The target was a sigma-70 family RNA polymerase sigma factor from Comamonadaceae.

Target sequence: MARIDRIKKRLDNWALWKCRGDGGGLGFHTRNILAVDVWARGSYNGAMIPVFEQEAEETNQAVEWLKESRPQVFTTLQRIYLQDLGVNETARRYGVSKSTVCSHLEQADAAIDLWLQERTLEKERAQVKARAEAAALKRSFTT

Starting minibinder sequence: QNSLSEEELYQFFFIQYLLQRLERFFRRHGWDEDYDDDDDDDPRRRRYRRLYRYLRYQRRKYIKKMNQ

Structure prediction before any mutation:
Amino acid sequence: MARIDRIKKRLDNWALWKCRGDGGGLGFHTRNILAVDVWARGSYNGAMIPVFEQEAEETNQAVEWLKESRPQVFTTLQRIYLQDLGVNETARRYGVSKSTVCSHLEQADAAIDLWLQERTLEKERAQVKARAEAAALKRSFTT
Amino acid sequence: QNSLSEEELYQFFFIQYLLQRLERFFRRHGWDEDYDDDDDDDPRRRRYRRLYRYLRYQRRKYIKKMNQ
Repeated sequence: MARIDRIKKRLDNWALWKCRGDGGGLGFHTRNILAVDVWARGSYNGAMIPVFEQEAEETNQAVEWLKESRPQVFTTLQRIYLQDLGVNETARRYGVSKSTVCSHLEQADAAIDLWLQERTLEKERAQVKARAEAAALKRSFTT
Repeated sequence: QNSLSEEELYQFFFIQYLLQRLERFFRRHGWDEDYDDDDDDDPRRRRYRRLYRYLRYQRRKYIKKMNQ
């Protein structure tokens, strides 16, 4: 299975952010997504793993778009990242083939990466427009 | 302003400490830290590897911010 490493890392950050309930998602504080909750509770009582909230919010927008456009792929993403399952465990528990789970993850990676690229281009176009408007305003003061 | 805030420094050192603990734990169990966790059937090992990957990603983000 060929995953996009950038997107895997974004999804880990997103899943932890979702688990805290900070992003207006489902707020799965009782879910053990990563072993850190168990391990840190035994060692650090009350210590929280940091998240990059703005990045998580961007990733969440892409995942919400994916929910509407490819709902079966989105469902697999929830199972792997929010229910903290592996590929084989997801296949066994929900009666889907391992190859289907892998295909869904590859599709999710590609779709999220494409969405983030398009968002970057939109931001760049907005910046260019804002600079042009600022320059035009500055020229209007020449009298 | 290109440096980390007090809260960010606390978070960075906390991440460093957790990474050191995980590395010791992996050595004790003979687990490869860089193994891809998606196929791992052992839920405990999968969770620790996911955590390790995540903490390294977080540390990299702080290091990039310090170097700006």

All structures and binding effects described here were predicted by computation, not measured.

## Round 1: Leu51

The first change was Leu51→Ile, in the binder's second helix, where leucine packed against target Val36 and Trp39. It was predicted to be detrimental to binding and was dropped. The variant could not be placed reliably on the target. Isoleucine branches closer to the backbone and may have fitted this arrangement less well.

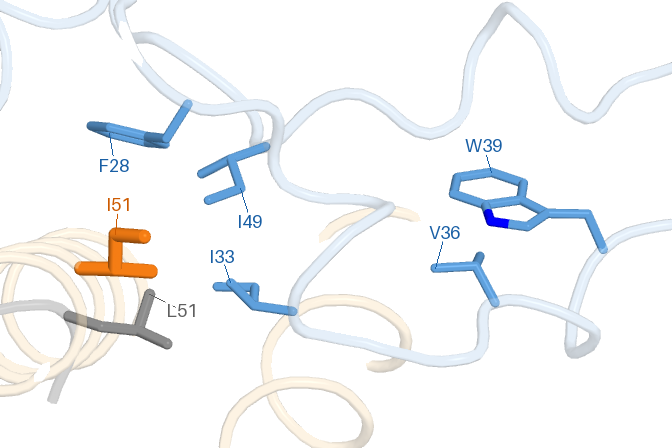
Leu51→Ile near target Val36 and Trp39, with the old side chain gray, the new one orange and target residues blue. Each close-up shows one of several predicted models, with close polar atoms joined by dashes; the description keeps to bonds found in a majority of the models.

## Round 2: Arg47 and Tyr54

Arg47→Val and Tyr54→Phe both altered the second helix. Arg47 formed a salt bridge with target Asp84, while Tyr54 lay against target Asp12, Asn13, Leu16 and Ile49, hydrogen-bonding to Asn13 and the Pro50 backbone. With both applied, contact with the target was expected to weaken, and neither was kept. No dependable pose emerged. Each change removed a polar group, so either could have been responsible.

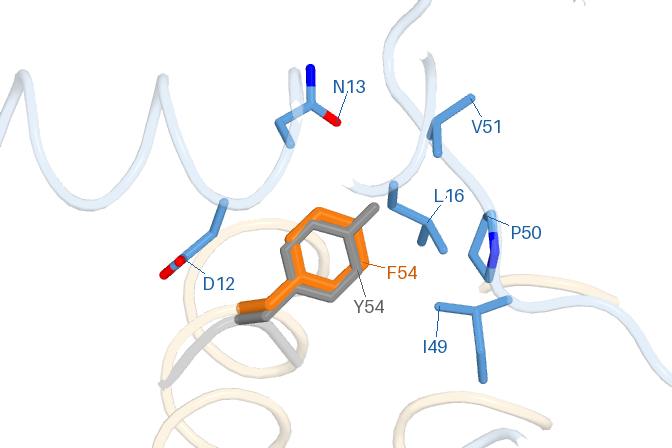
Tyr54→Phe, overlaid on the earlier pose, near target Asp12, Asn13, Leu16 and Pro50.

## Round 3: Arg47

Arg47→Asn replaced only the arginine that rested on and paired with target Asp84. In the model, the variant looked like a worse binder than the running best and was set aside. Its position was uncertain, but short, neutral asparagine cannot form a salt bridge, which suggested that arginine's reach and charge mattered.

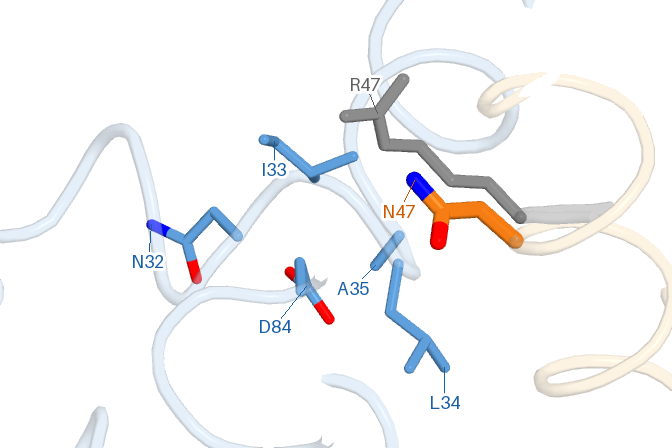
Arg47→Asn near target Leu34, Ala35 and Asp84.

## Round 4: Asp39 and Arg46

Asp39→Leu altered the binder's acidic loop, where the backbone hydrogen-bonded to target Asn88. Arg46→Gly removed a second-helix side chain that bonded to the target's Asp84 backbone, covered its Leu85 and Gly86, and paired with its Glu89. Predicted binding gave a large advantage to the running best, which stood. The variant found no convincing pose. Glycine offers none of those side-chain contacts and tends to loosen helices, although the leucine may have contributed.

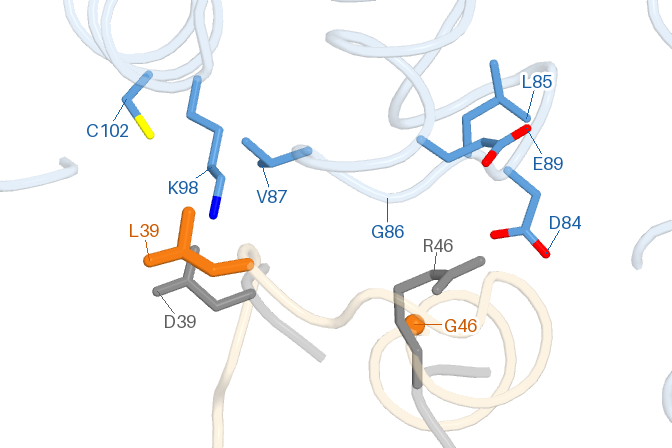
Arg46→Gly and Asp39→Leu near target Asp84, Leu85, Gly86 and Glu89.

## Round 5: Arg47 and Arg50

Arg47→Lys and Arg50→Trp replaced the binder's salt-bridge partners for target Asp84. Arg50 also hydrogen-bonded to the backbone of target Ile80 and Leu85. The pair was predicted to be strongly detrimental to binding and was discarded. No new contacts could be trusted. Lysine retained its charge, so the bulky, neutral tryptophan was the likelier cause, though it was not tested alone.

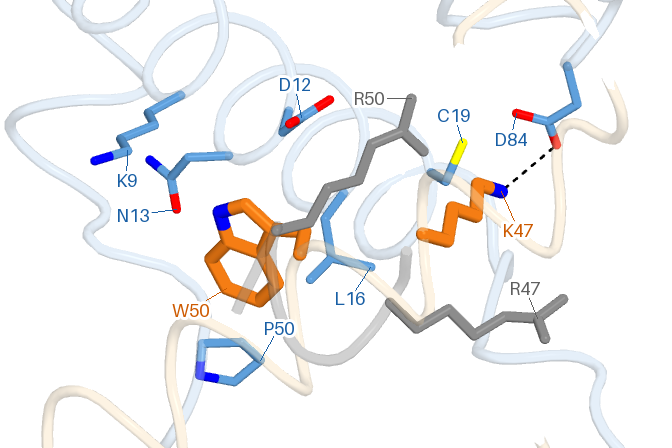
Arg50→Trp and Arg47→Lys near target Asp12, Leu16 and Asp84.

## Round 6: Ile15, Tyr48 and Lys61

Ile15→Glu, Tyr48→Met and Lys61→Met spanned both binder helices. Ile15 touched target Pro50, Tyr48 touched target Ala35, and Lys61 lay on target Phe52 while pairing with Glu55. Contact was expected to weaken, so the running best remained. The binding geometry was unresolved. Placing a charge beside proline or losing the salt bridge could each have been costly.

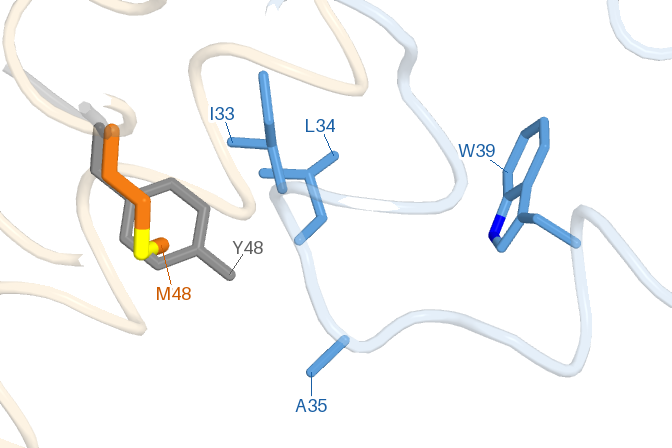
Tyr48→Met near target Leu34, Ala35 and Trp39.

## Round 7: Leu18, Leu22 and Arg53

Leu18→Gln and Leu22→Met altered the first helix, and Arg53→Tyr the second. Both leucines contacted target Trp39, with Leu18 also reaching Tyr44. Arg53 paired with target Asp12 but sat near the like-charged Lys8. The variant looked like a far worse binder than the running best in the prediction and was abandoned. It had no credible pose. Losing the Asp12 pairing may have outweighed any relief of repulsion, but the leucine changes clouded that reading.

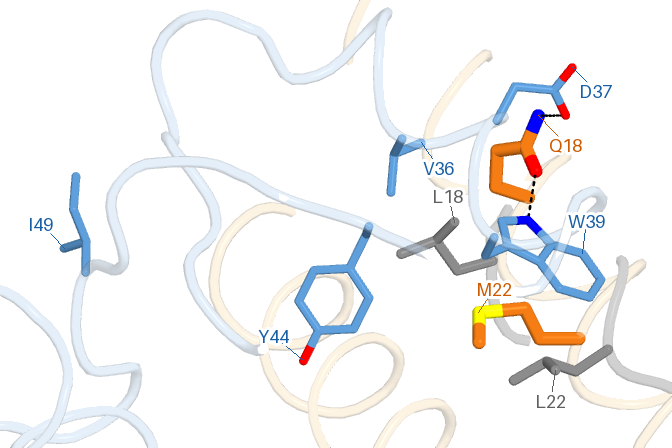
Leu18→Gln and Leu22→Met near target Trp39 and Tyr44.

## Round 8: Gln58

Gln58→Met replaced a second-helix residue that hydrogen-bonded to target Asn13 and the Pro50 backbone and leaned on Phe52. Predicted binding gave the advantage to the variant, which became the running best.

Met58 gave up the hydrogen bonds and packed against target Pro50, Val51 and Phe52. Elsewhere, binder Asp39 gained a salt bridge with target Lys98. This stretch of target loop has nonpolar side chains, and flexible methionine probably complemented them better than an amide did.

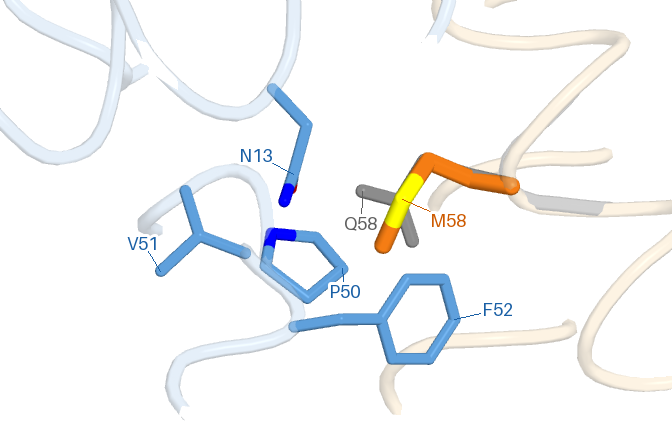
Gln58→Met beside target Asn13, Pro50, Val51 and Phe52.

## Round 9: Phe25 and Arg50

Phe25→Tyr altered a binder residue with no consistent target contact, while Arg50→Tyr replaced a partner of target Asp84. Together they were predicted to be severely detrimental to binding and were not retained. The variant could not be positioned with confidence. Since Phe25 lay outside the regular contacts, suspicion again fell on the lost charge at position 50.

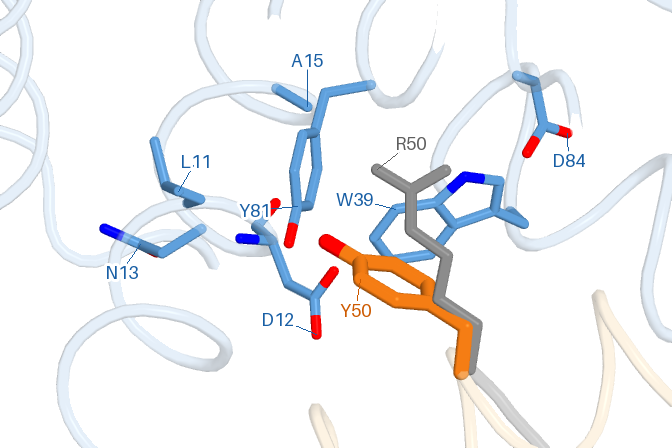
Arg50→Tyr, overlaid on the earlier pose, near target Asp12, Tyr81 and Asp84.

## Round 10: Asp39, Arg47 and Arg50

Asp39→Ser, Arg47→Tyr and Arg50→Met were applied together. Binder Asp39 engaged target Asn88 and Lys98, and both arginines paired with target Asp84. Contact was expected to weaken sharply, and the changes were dropped. No reliable complex formed in the model, plausibly because every replacement neutralized a salt-bridging side chain.

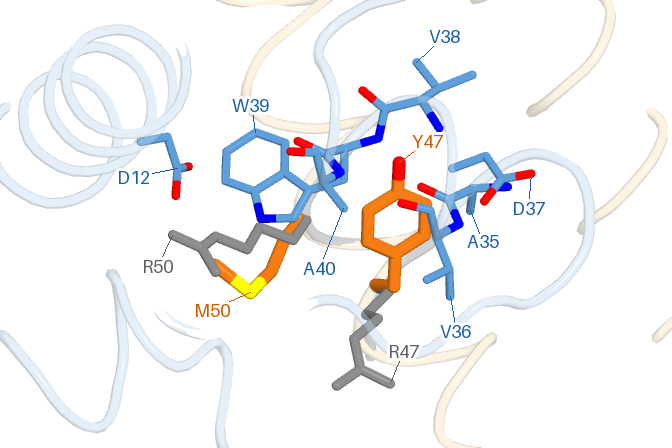
Arg47→Tyr and Arg50→Met, overlaid on the earlier pose, near target Asp12, Val36 and Trp39.

## Round 11: Leu18 and Arg53

Leu18→Asp replaced a binder residue now lying against target Tyr44 and Ile49, and Arg53→Phe replaced the partner of target Asp12. Computationally, the variant looked like a much worse binder than the running best, which was retained. Its pose remained undetermined. A carboxylate would be costly to bury among those nonpolar groups, and phenylalanine could not balance the charge of Asp12.

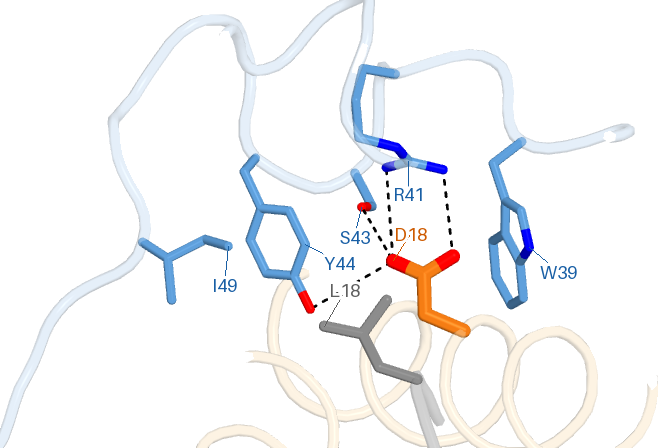
Leu18→Asp near target Trp39, Tyr44 and Ile49.

## Round 12: Arg47 and Leu55

Arg47→Trp and Leu55→Arg both lay in the second helix. Arg47 paired with target Asp84, whereas Leu55 only grazed target Ile49. The predicted advantage went to the running best by a wide margin, and neither change survived. Without a trustworthy pose, the cost of the lost salt bridge could not be separated from that of a new charge near a hydrophobic loop.

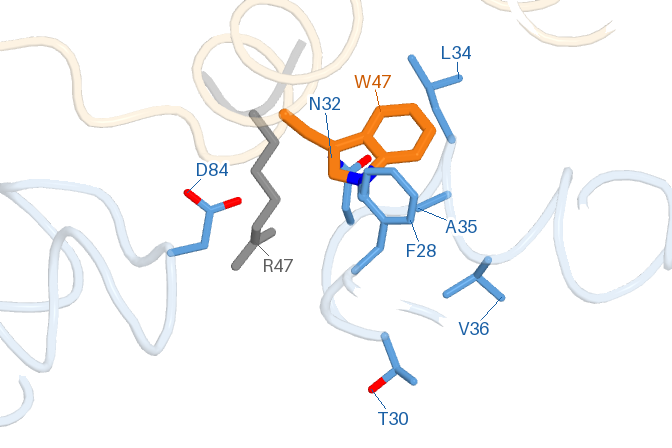
Arg47→Trp near target Phe28, Val36 and Asp84.

## Round 13: Phe14

Phe14→Tyr added a hydroxyl to a first-helix ring that packed on target Tyr44 and Ala47. It was predicted to be detrimental to binding and was set aside. Tyr14 kept the Tyr44 contact but lost Ala47, and binder Asp41 lost its hydrogen bond to target Asn88. The hydroxyl found no partner in this pose, so it may have disturbed packing without compensation.

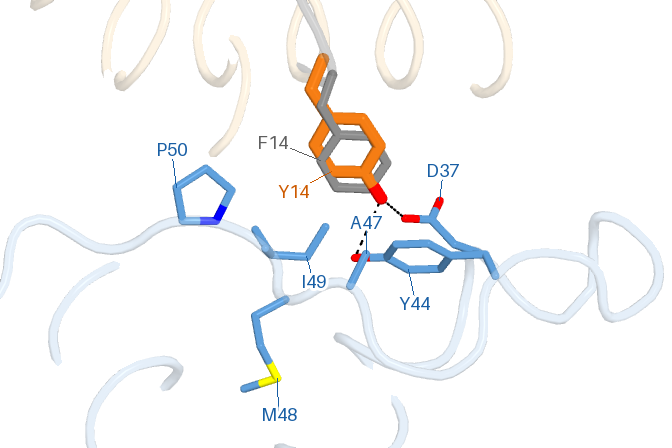
Phe14→Tyr near target Tyr44, Ala47 and Met48.

## Round 14: Leu22, Asp39 and Arg47

This round combined Leu22→Val, Asp39→Asn and Arg47→Tyr. Binder Leu22 no longer made regular target contact, Asp39 engaged target Asn88 and Lys98, and Arg47 paired with target Asp84. Contact was expected to weaken, leaving the running best in place.

Val22 reached target Trp39, and Asn39 preserved the backbone bond to Asn88 but not the Lys98 salt bridge. Tyr47 merely brushed target Val36 and Asp84, and binder Leu18 left target Tyr44. The added packing apparently did not repay these losses.

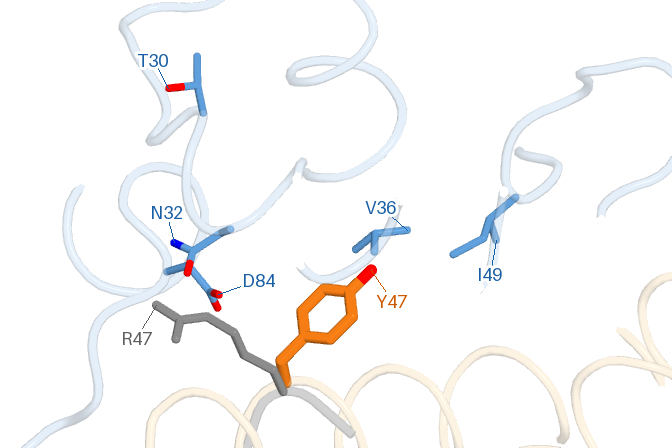
Arg47→Tyr near target Val36 and Asp84.

## Round 15: Leu18 and Tyr54

Leu18→His and Tyr54→Asn altered one residue in each binder helix. Leu18 packed on target Tyr44 and Ile49. Tyr54 covered target Asp12, Asn13, Leu16 and Ile49 and hydrogen-bonded to Asn13 and the Pro50 backbone. The variant looked like a far better binder in the prediction and became the running best.

The pose shifted. His18 lay against target Trp39, while Asn54 bonded to both the side chain and backbone of target Asn13 and still touched Leu16. Binder Phe14 took over from Gln11 and Ile15 on target Pro50. Binder Arg46 gained a bond to the target's Leu85 backbone, although Asp36 lost target Lys8 and Asp41 approached the like-charged target Glu89. A smaller residue that still hydrogen-bonded may have let the helix settle differently, but neither change could be credited alone.

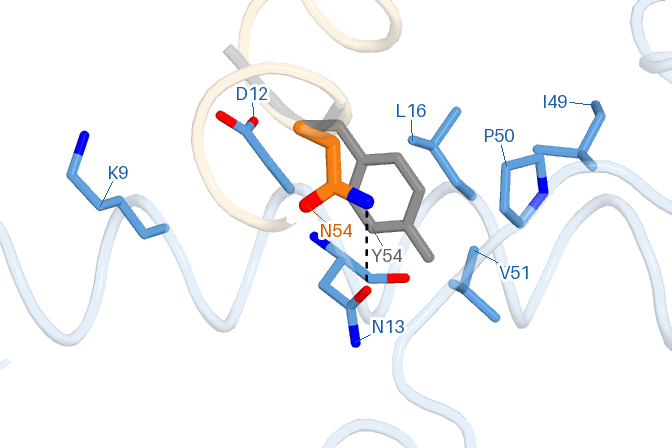
Tyr54→Asn near target Asp12, Asn13 and Leu16.

## Round 16: Phe14, Leu51 and Tyr57

Phe14→Tyr, Leu51→Ile and Tyr57→Arg came together. Binder Phe14 now touched target Trp39 and Pro50, and Leu51 touched target Leu16. Tyr57 lay against target Lys9, Phe52 and Glu55, hydrogen-bonding to the last. Predicted binding gave the advantage to the variant, and all three changes were kept.

The pose moved again. Tyr14 hydrogen-bonded to the target's Met48 backbone, and Ile51 packed on target Leu16 and Ile49. Arg57 bonded to the target's Lys9 backbone and formed a salt bridge with Glu55, which binder Lys61 relinquished. Binder His18 reached target Tyr44, and Asp36 and Asp38 paired with target Lys8 and Arg3, respectively.

Tyr14 and Ile51 had each fared worse alone. Their new surroundings may have suited them, with the hydroxyl now finding a partner, or Arg57 may have outweighed their cost.

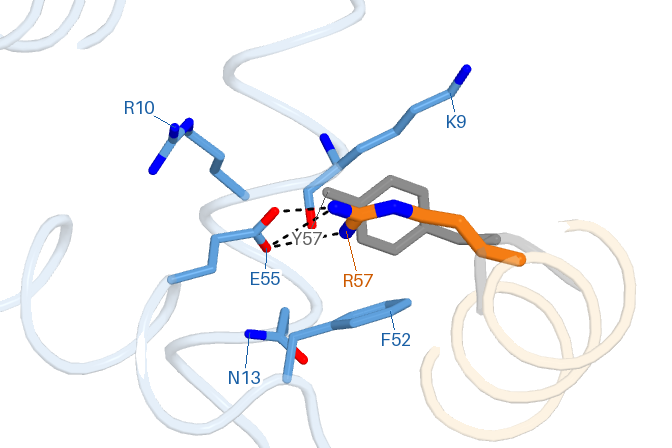
Tyr57→Arg near target Lys9, Phe52 and Glu55.

## The resulting design

The best design overall carried Phe14→Tyr, Leu18→His, Leu51→Ile, Tyr54→Asn, Tyr57→Arg and Gln58→Met. It was predicted to bind far better than the starting design, with a confidently modelled interface.

Final sequence: QNSLSEEELYQFFYIQYHLQRLERFFRRHGWDEDYDDDDDDDPRRRRYRRIYRNLRRMRRKYIKKMNQ

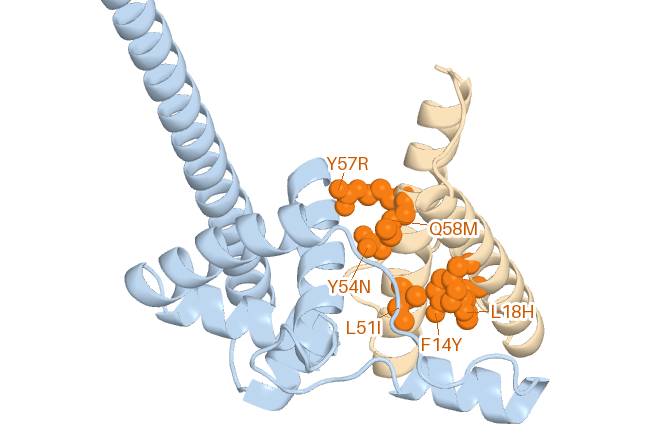
The final complex, with the target pale blue, the binder pale orange and changed side chains as orange spheres.

The predictions favored arginines along the binder's second helix: Arg46 and Arg47 around target Asp84, Arg50 between target Asp84 and Asp12, Arg53 at Asp12, and Arg57 at Glu55. Every variant replacing Arg46, Arg47, Arg50 or Arg53 fared worse, although only Arg47 was tested alone. In the binder's loop, acidic Asp36, Asp38, Asp39 and Asp41 complemented target Lys8, Arg3, Lys98 and Arg92, respectively.

The target's nonpolar surfaces were best matched by methionine at binder position 58, against Pro50, Val51 and Phe52, and accommodated a branched hydrophobic residue at 51. The best combination also placed a small hydrogen-bonding side chain at 54, facing target Asn13, and rings with polar groups at 14 and 18. The predictions argued against neutralizing the salt bridges, putting acids on the hydrophobic face of the first helix, or assuming that a change would behave the same way once the pose had shifted.